User: The target is a polymerase nucleotidyl transferase domain-containing protein from Bacillaceae.

Target sequence: MGESMDIDKIRKEIIESDTDTIFRNYLNGNDVWYFKVFLGDRDYSSKYDEFKRYVNNKLKIRFNEIAIFGSAKCGFSLSPDNNLSLFREESDIDLALVSRDLYMEFWDQYLKKLYRGEIVNYNKFAKGIFRKFIELDQFPEDIFLYQEWEKLADAEFYQHLQFEFGISHDINYRIFESWDAVENYYKAGISELKRKLEVNI

Starting minibinder: MEIEWNDRELAAQLKKALEKFLEDFEENPDEDDDFNEYDKEQLKSAISELSDYLDGKNPEFPYDVFSDYYPLFIFLLAFEEFR

A model of the two together, with the target as the first chain:
């Protein structure tokens, strides 16, 4: 049985610590709460490595460019919208995939649609470019590269995750241009969370 | 290809584009987009570096800012309000 989470202690630490310290304490490292506590696997570190190896082989993202973030990483949400809610059955697994090449290929195909006059609203995608990531479920479904991605992340892929690793939660893919982009995204969320928690105290 | 800018013109055009983007960013937040304050601080910092160059407070062209924002810059220039 996993150790219970002390939300009051976590809330105090988030309010009192700077953003870099919070990111380092909860989102850095190779310990993943989902594998260690939720699945309860004795070999959780080895299983997480095996999971990343499988993602590498199937989705063609290099092993060291794959990492779980979000509430699956630390057991609770660092999102400013969720008030430190615990990871649960309805939660998603946030999977960061770092590939400058893939990010630029998605961007190039989106830009081609823009120049053909097929896009009229720039704001949402421009924010993704600014933040240097692409959230795949928000991407236009008629882009060839997105369609190719879905051939790799198919039903057999998800069945294997469930069978081999016990993973039944939905996966949110974010393709980041760099690790700096990953860090900036999650630190921005932590900084806003701190602001919201401070107002409520 | 149709527009060739020297360093000062490049900095001025990038600054203009980022200022407009910041304005739109502040006026049109996504419903679930809670990162606005952090993002605004980064944009303001980039605009400030460009201003320092243009005002002569820093004689060196801010290459890091230009490199960081080049994909956004080219994307925004596809829209008339940014040109």
């Amino acid at each position: 049985m996993g150790e219970s989470m002390d939300i009051d202690k976590i809330r105090k630490e988030i309010i009192e610590s700077d953003t870099d310290t919070i990111f380092r304490n909860y989102l850095n490292g190779n310990d993943v709460w989902y594998f260690k506590v939720f699945l309860g696997d004795r070999d959780y570190s080895s299983k997480y490595d095996e999971f990343k190896r499988y993602v590498n082989n199937k989705l063609k993202i290099r092993f060291n460019e794959i990492a779980i973030f979000g509430s699956a990483k630390c057991g609770f949400s660092l999102s400013p919208d969720n008030n430190l809610s615990l990871f649960r059955e309805e939660s998603d697994i946030d999977l960061a995939l770092v590939s400058r090449d893939l990010y630029m290929e998605f961007w190039d195909q989106y830009l081609k649609k823009l120049y053909r006059g097929e896009i009229v609203n720039y704001n949402k995608f421009a924010k993704g470019i600014f933040r240097k990531f692409i959230e795949l479920d928000q991407f236009p479904e008629d882009i060839f590269l997105y369609q190719e991605w879905e051939k790799l992340a198919d039903a057999e892929f998800y069945q294997h995750l469930q069978f081999e690793f016990g993973i039944s939660h939905d996966i949110n893919y974010r393709i980041f241009e760099s690790w700096d982009a990953v860090e900036n995204y999650y630190k921005a969320g932590i900084s806003e969370l701190k602001r919201k928690l401070e107002v409520n105290i | 290809m149709e527009i060739e800018w020297n360093d000062r013109e490049l900095a001025a055009q990038l600054k203009k584009a980022l200022e407009k983007f910041l304005e739109d960013f502040e006026e049109n937040p996504d419903e679930d987009d809670d990162f606005n304050e952090y993002d605004k601080e980064q944009l303001k910092s980039a605009i400030s570096e460009l201003s320092d160059y243009l005002d002569g407070k820093n004689p060196e062209f801010p290459y890091d800012v230009f490199s960081d924002y080049y994909p956004l810059f080219i994307f925004l220039l596809a829209f008339e309000e940014f040109r």

Expert: All structures and binding outcomes here are predictions from modelled interfaces, not measurements.

User: What does Leu43Met/Phe79Tyr do to the binder?

Expert: Predicted binding is weaker, so the starting design remains the current lead. Leu43, in helix 2, touches target Phe130, while Phe79, in helix 3, rests against target Leu114 and Tyr122. The mutant cannot be placed reliably, leaving the responsible replacement unclear.

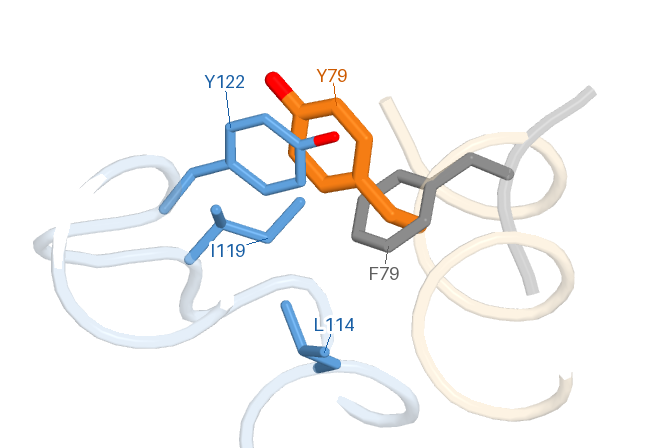
Phe79Tyr near target Leu114, Ile119 and Tyr122, with the old side chain gray, the new one orange and target residues blue. Here and below, any dashes link polar atoms that lie close in one sampled model; the text goes by what most predictions agree on, which may be fewer bonds.

User: And Phe79Ala alone?

Expert: Predicted affinity rises sharply, making this mutant the current lead. Alanine keeps the contact with target Tyr122 but gives up Leu114. Elsewhere, binder Asp34 gains a salt bridge to target Arg131, and binder Pro71 a backbone hydrogen bond to target Trp107. Removing the ring may let the binder seat better.

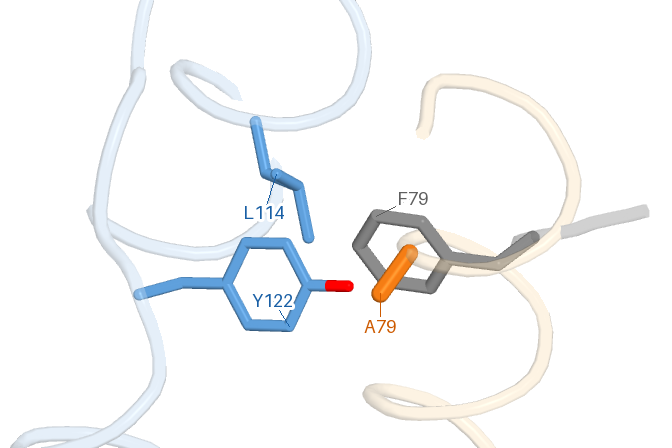
Phe79Ala beside target Leu114 and Tyr122.

User: What about Phe35Trp/Phe75Ala?

Expert: The modelled interaction gets much weaker. In helix 3, Phe75 fits among target Tyr110, Leu114, Tyr122, Phe125 and Ala126, a patch alanine only grazes. At loop position 35, tryptophan loses phenylalanine's contacts with target Phe130 and Arg131. Emptying the hydrophobic patch probably hurts, though both replacements could contribute.

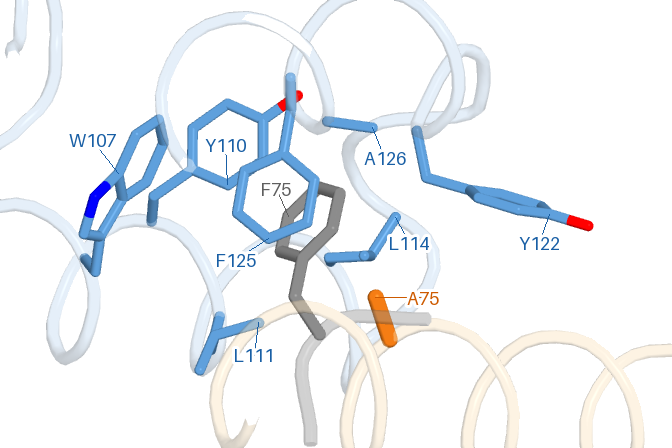
Phe75Ala amid target Trp107, Tyr110, Leu114, Tyr122 and Phe125.

User: How does Phe25Trp/Pro71Gln fare?

Expert: It outperforms the current lead in silico, and both replacements carry forward. In helix 1, the larger ring extends from target Lys127 to Phe130 and Arg131. In helix 3, Gln71 retains the packing and backbone hydrogen bond with target Trp107 and adds Met104. Broader coverage at either site could explain the gain.

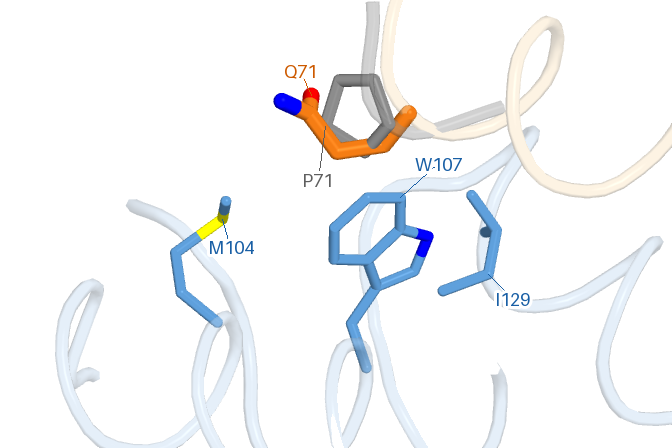
Pro71Gln near target Met104, Trp107 and Ile129.

User: What happens with Asp39Leu/Phe82Trp?

Expert: Predicted affinity falls. Leucine at 39, in helix 2, still touches target Phe130 and Arg131 but cannot form aspartate's salt bridge to that arginine. Near the binder's end, Trp82 spreads beyond target Tyr115 to Arg116 and Gly117 and adds hydrogen bonds to the target backbone. The lost charge pair may outweigh these additions.

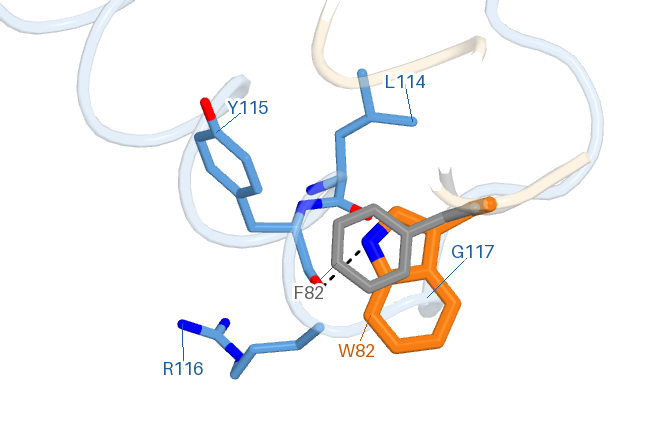
Phe82Trp beside target Leu114, Tyr115, Arg116 and Gly117.

User: And Phe21Lys/Asp39Met?

Expert: This pair is expected to reduce affinity greatly, and no dependable bound arrangement emerges. In the current lead, Phe21 of helix 1 lies against target Ala126, Lys127 and Phe130, and Asp39 pairs with target Arg131. Putting a charge in place of the ring and removing the acid are both plausible causes.

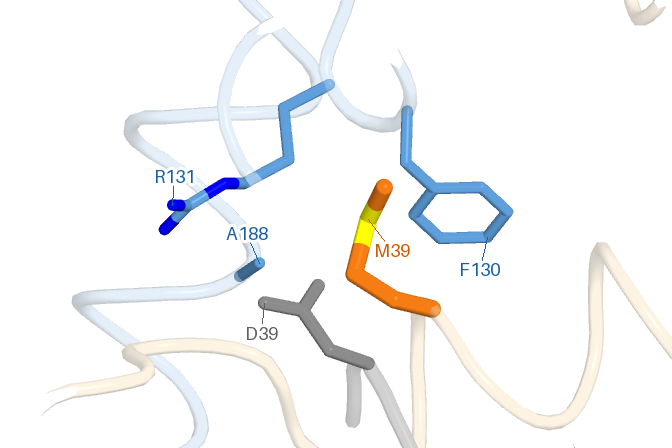
Asp39Met near target Phe130, Arg131 and Ala188.

User: What does Leu72Tyr do?

Expert: Predicted binding is far weaker. Leu72, in helix 3, nestles against target Ala126, Ile129 and Phe130. The mutant's placement is uncertain, but a bulky ring with a polar hydroxyl probably fits poorly in this nonpolar spot.

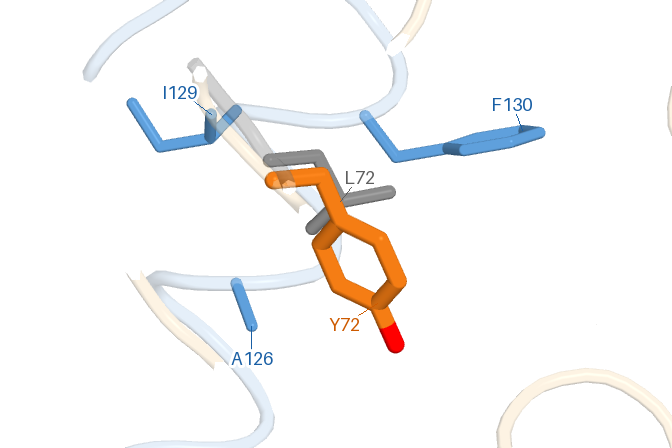
Leu72Tyr beside target Ala126, Ile129 and Phe130.

User: How about Leu72Pro/Ala79Val?

Expert: It underperforms badly in silico, with no trustworthy model of the complex. Proline removes leucine's side chain from the same spot and may distort helix 3, while valine adds bulk where Ala79 meets target Tyr122. Their effects cannot be separated.

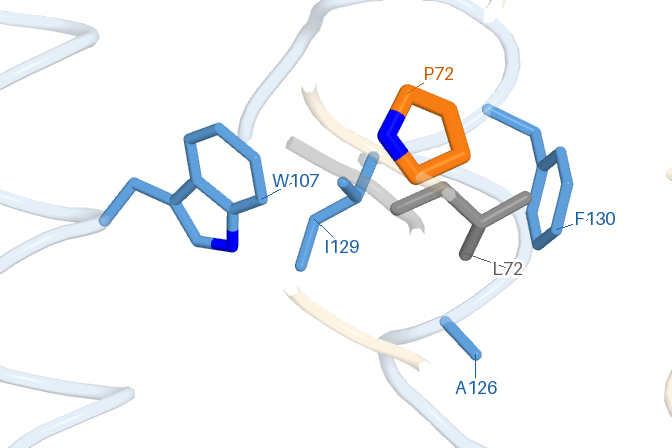
Leu72Pro near target Trp107, Ala126, Ile129 and Phe130.

User: And Leu43Ile/Leu72Ile?

Expert: Predicted affinity drops steeply. Ile43 still touches target Phe130, but Ile72 loses it, keeping only Ala126 and Ile129. Binder Gln71 also shifts from target Met104 toward Tyr103 and Glu177. Isoleucine branches closer to the backbone, so shape may matter as well as hydrophobicity at one or both positions.

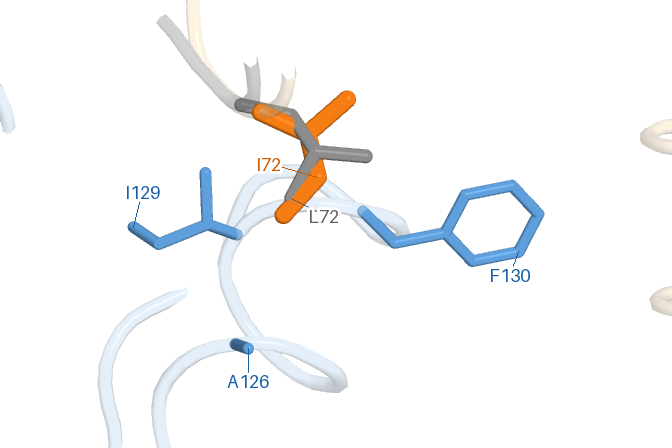
Leu72Ile beside target Ala126, Ile129 and Phe130.

User: What comes of Tyr38Leu/Tyr69Phe?

Expert: Predicted binding is about the same, so the current lead stays. In helix 2, Leu38 keeps the contact with target Ala188 and adds Ser191. In helix 3, Phe69 meets target Phe130 as tyrosine does, suggesting the hydroxyl is dispensable.

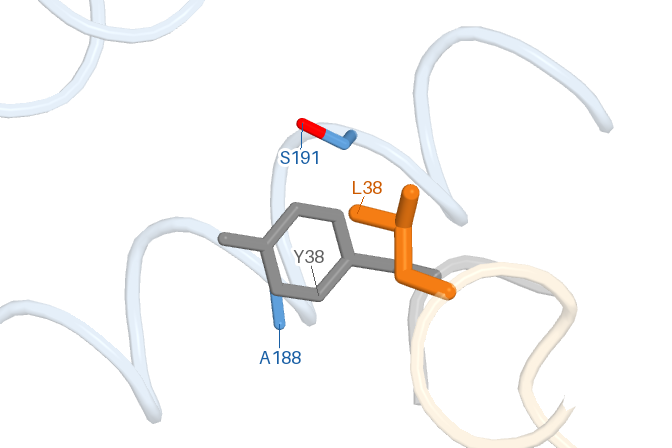
Tyr38Leu near target Ala188 and Ser191.

User: What about Asn28Tyr/Glu81Asp?

Expert: The modelled interaction hardly changes, and neither replacement is kept. Binder loop residues Asn28 and Glu81 only brush target Lys127 and Tyr115, respectively, and their replacements make no lasting contact. Both positions seem peripheral.

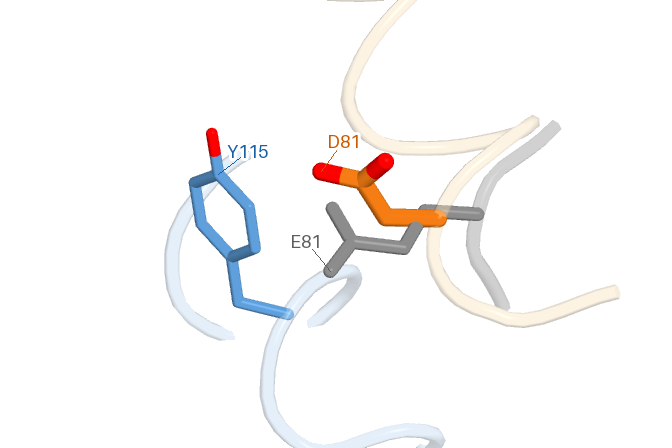
Glu81Asp near target Tyr115.

User: And Tyr38Glu/Gln71Asn?

Expert: It ties with the current lead in silico and is not adopted. Glu38 still touches target Ala188 and gains a salt bridge to Arg195, without evident benefit. The shorter Asn71 preserves glutamine's contacts with target Met104 and Trp107.

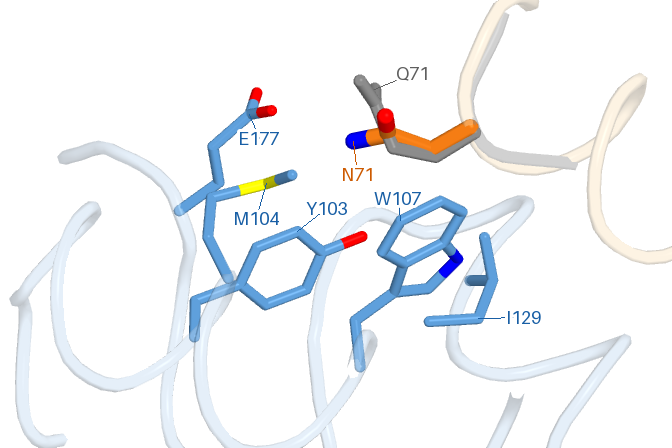
Gln71Asn amid target Tyr103, Met104, Trp107, Ile129 and Glu177.

User: What does Phe21Tyr do?

Expert: The modelled interaction becomes far weaker. Tyrosine holds on to target Phe130 but loses Ala126 and Lys127, and binder Leu72 also parts from target Ala126. Only a hydroxyl is added, which suggests this site has little tolerance for extra size or polarity.

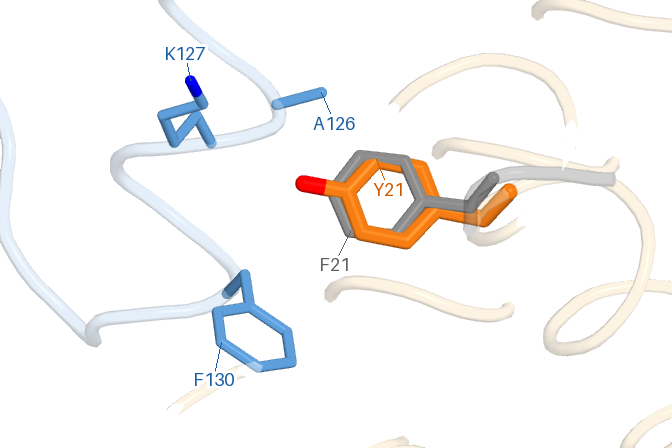
Phe21Tyr beside target Ala126, Lys127 and Phe130.

User: How does Glu37Lys/Ala78Met compare?

Expert: Predicted affinity stays level, and the current lead stands. In helix 2, Lys37 loses contact with target Arg195 but keeps a hydrogen bond to Glu192, made through the backbone. In helix 3, Met78 reaches target Leu111 as well as Tyr115. The changes may be minor or may cancel.

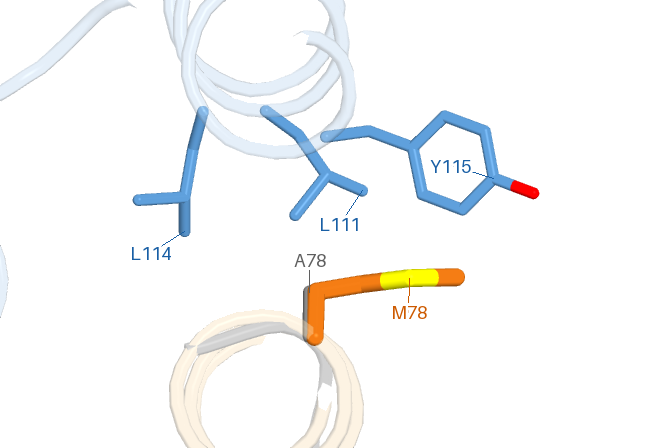
Ala78Met near target Leu111, Leu114 and Tyr115.

User: And Phe35Ile/Asn36Ile?

Expert: These loop replacements are expected to enhance affinity, and the mutant becomes the current lead. Position 35 has no stable target contact before or after, whereas Ile36 adds target Ala188 to asparagine's contact with Glu192. That nonpolar packing may help, although Ile35 could also act by reshaping the loop.

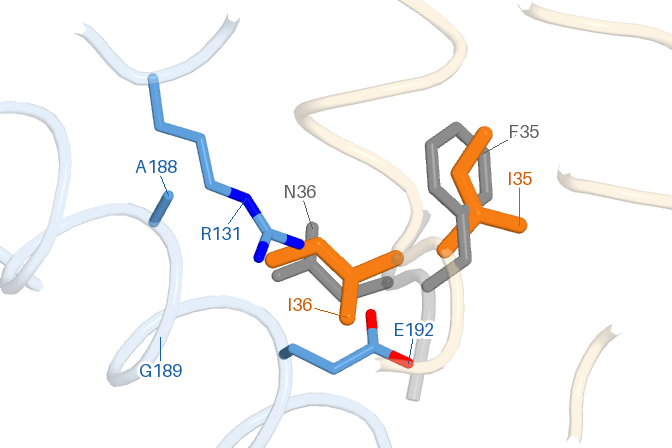
Asn36Ile and Phe35Ile near target Arg131, Ala188, Gly189 and Glu192.

User: What happens with Asp33Met/Gln42His?

Expert: Predicted binding is essentially unchanged, so neither carries forward. Loop residue Asp33 forms a salt bridge with target Arg131 but sits near the like-charged Asp81. Methionine trades both for packing against target Lys127, Arg131 and Phe133, perhaps an even exchange. In helix 2, His42 makes less contact with target Phe130 than glutamine does.

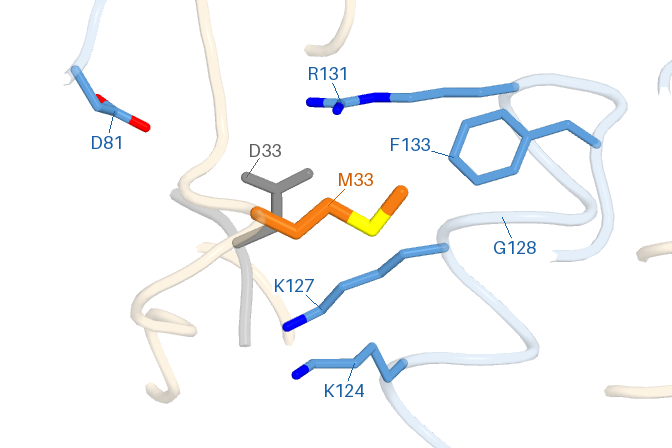
Asp33Met near target Asp81, Lys127, Arg131 and Phe133.

User: What about Tyr38Asp alone?

Expert: Predicted affinity holds steady, leaving the current lead in place. Like glutamate, aspartate keeps target Ala188 and pairs with Arg195. The salt bridge may only repay the cost of shedding water and losing the ring.

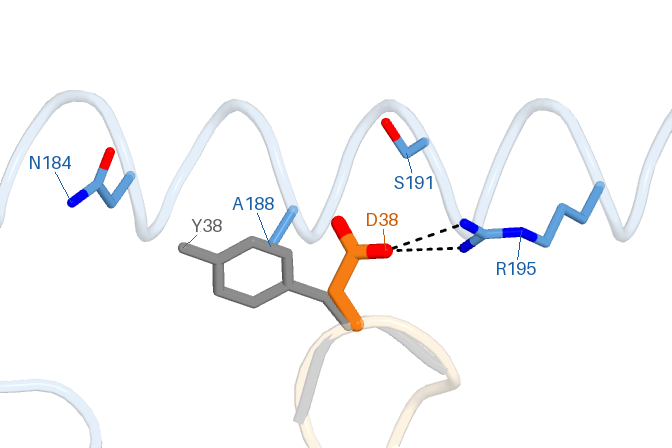
Tyr38Asp near target Asn184, Ala188, Ser191 and Arg195.

User: And Asp68Glu?

Expert: It performs about equally in silico and is not kept. Both residues, in helix 3, make a backbone hydrogen bond with target Lys132, which probably explains why side-chain length matters little.

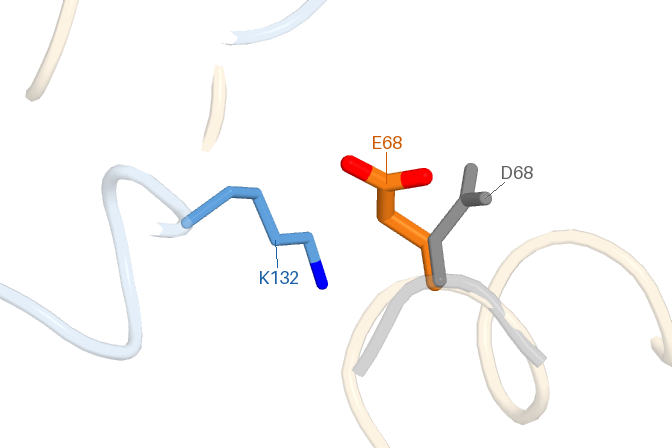
Asp68Glu beside target Lys132.

User: Which design is best overall?

Expert: The one carrying Phe25Trp/Phe35Ile/Asn36Ile/Pro71Gln/Phe79Ala. Its predicted binding is much stronger than the starting design's, and its interface is modelled with confidence.

Final sequence: MEIEWNDRELAAQLKKALEKFLEDWEENPDEDDDIIEYDKEQLKSAISELSDYLDGKNPEFPYDVFSDYYQLFIFLLAAEEFR

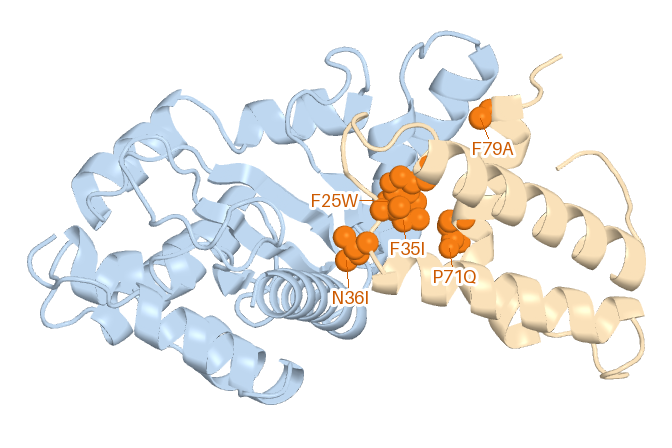
The final complex, with the target pale blue, the binder pale orange and side chains that differ from the start as orange spheres.

User: What does this target want from a binder?

Expert: The predictions favor closely fitted hydrophobic side chains around target Ala126 and Phe130, especially binder Phe21 and Leu72, supported by Leu43 and Tyr69. They also favor a ring at binder position 75 for the patch around target Tyr110, Leu114 and Phe125, and a small alanine at 79 against target Tyr122. Binder Asp39 appears worth keeping opposite target Arg131.

Binder Trp25, Gln71 and Ile36 extend the modelled contact, though each arrives with another replacement and none earns sole credit. Binder positions 38 and 68 tolerate the alternatives tried, and a new salt bridge to target Arg195 brings no predicted gain. The clearest things to avoid are tyrosine at 21 or 72 and a return to phenylalanine at 79. Paired replacements also argue against shrinking 75, removing the charge at 39 or otherwise reshaping 72.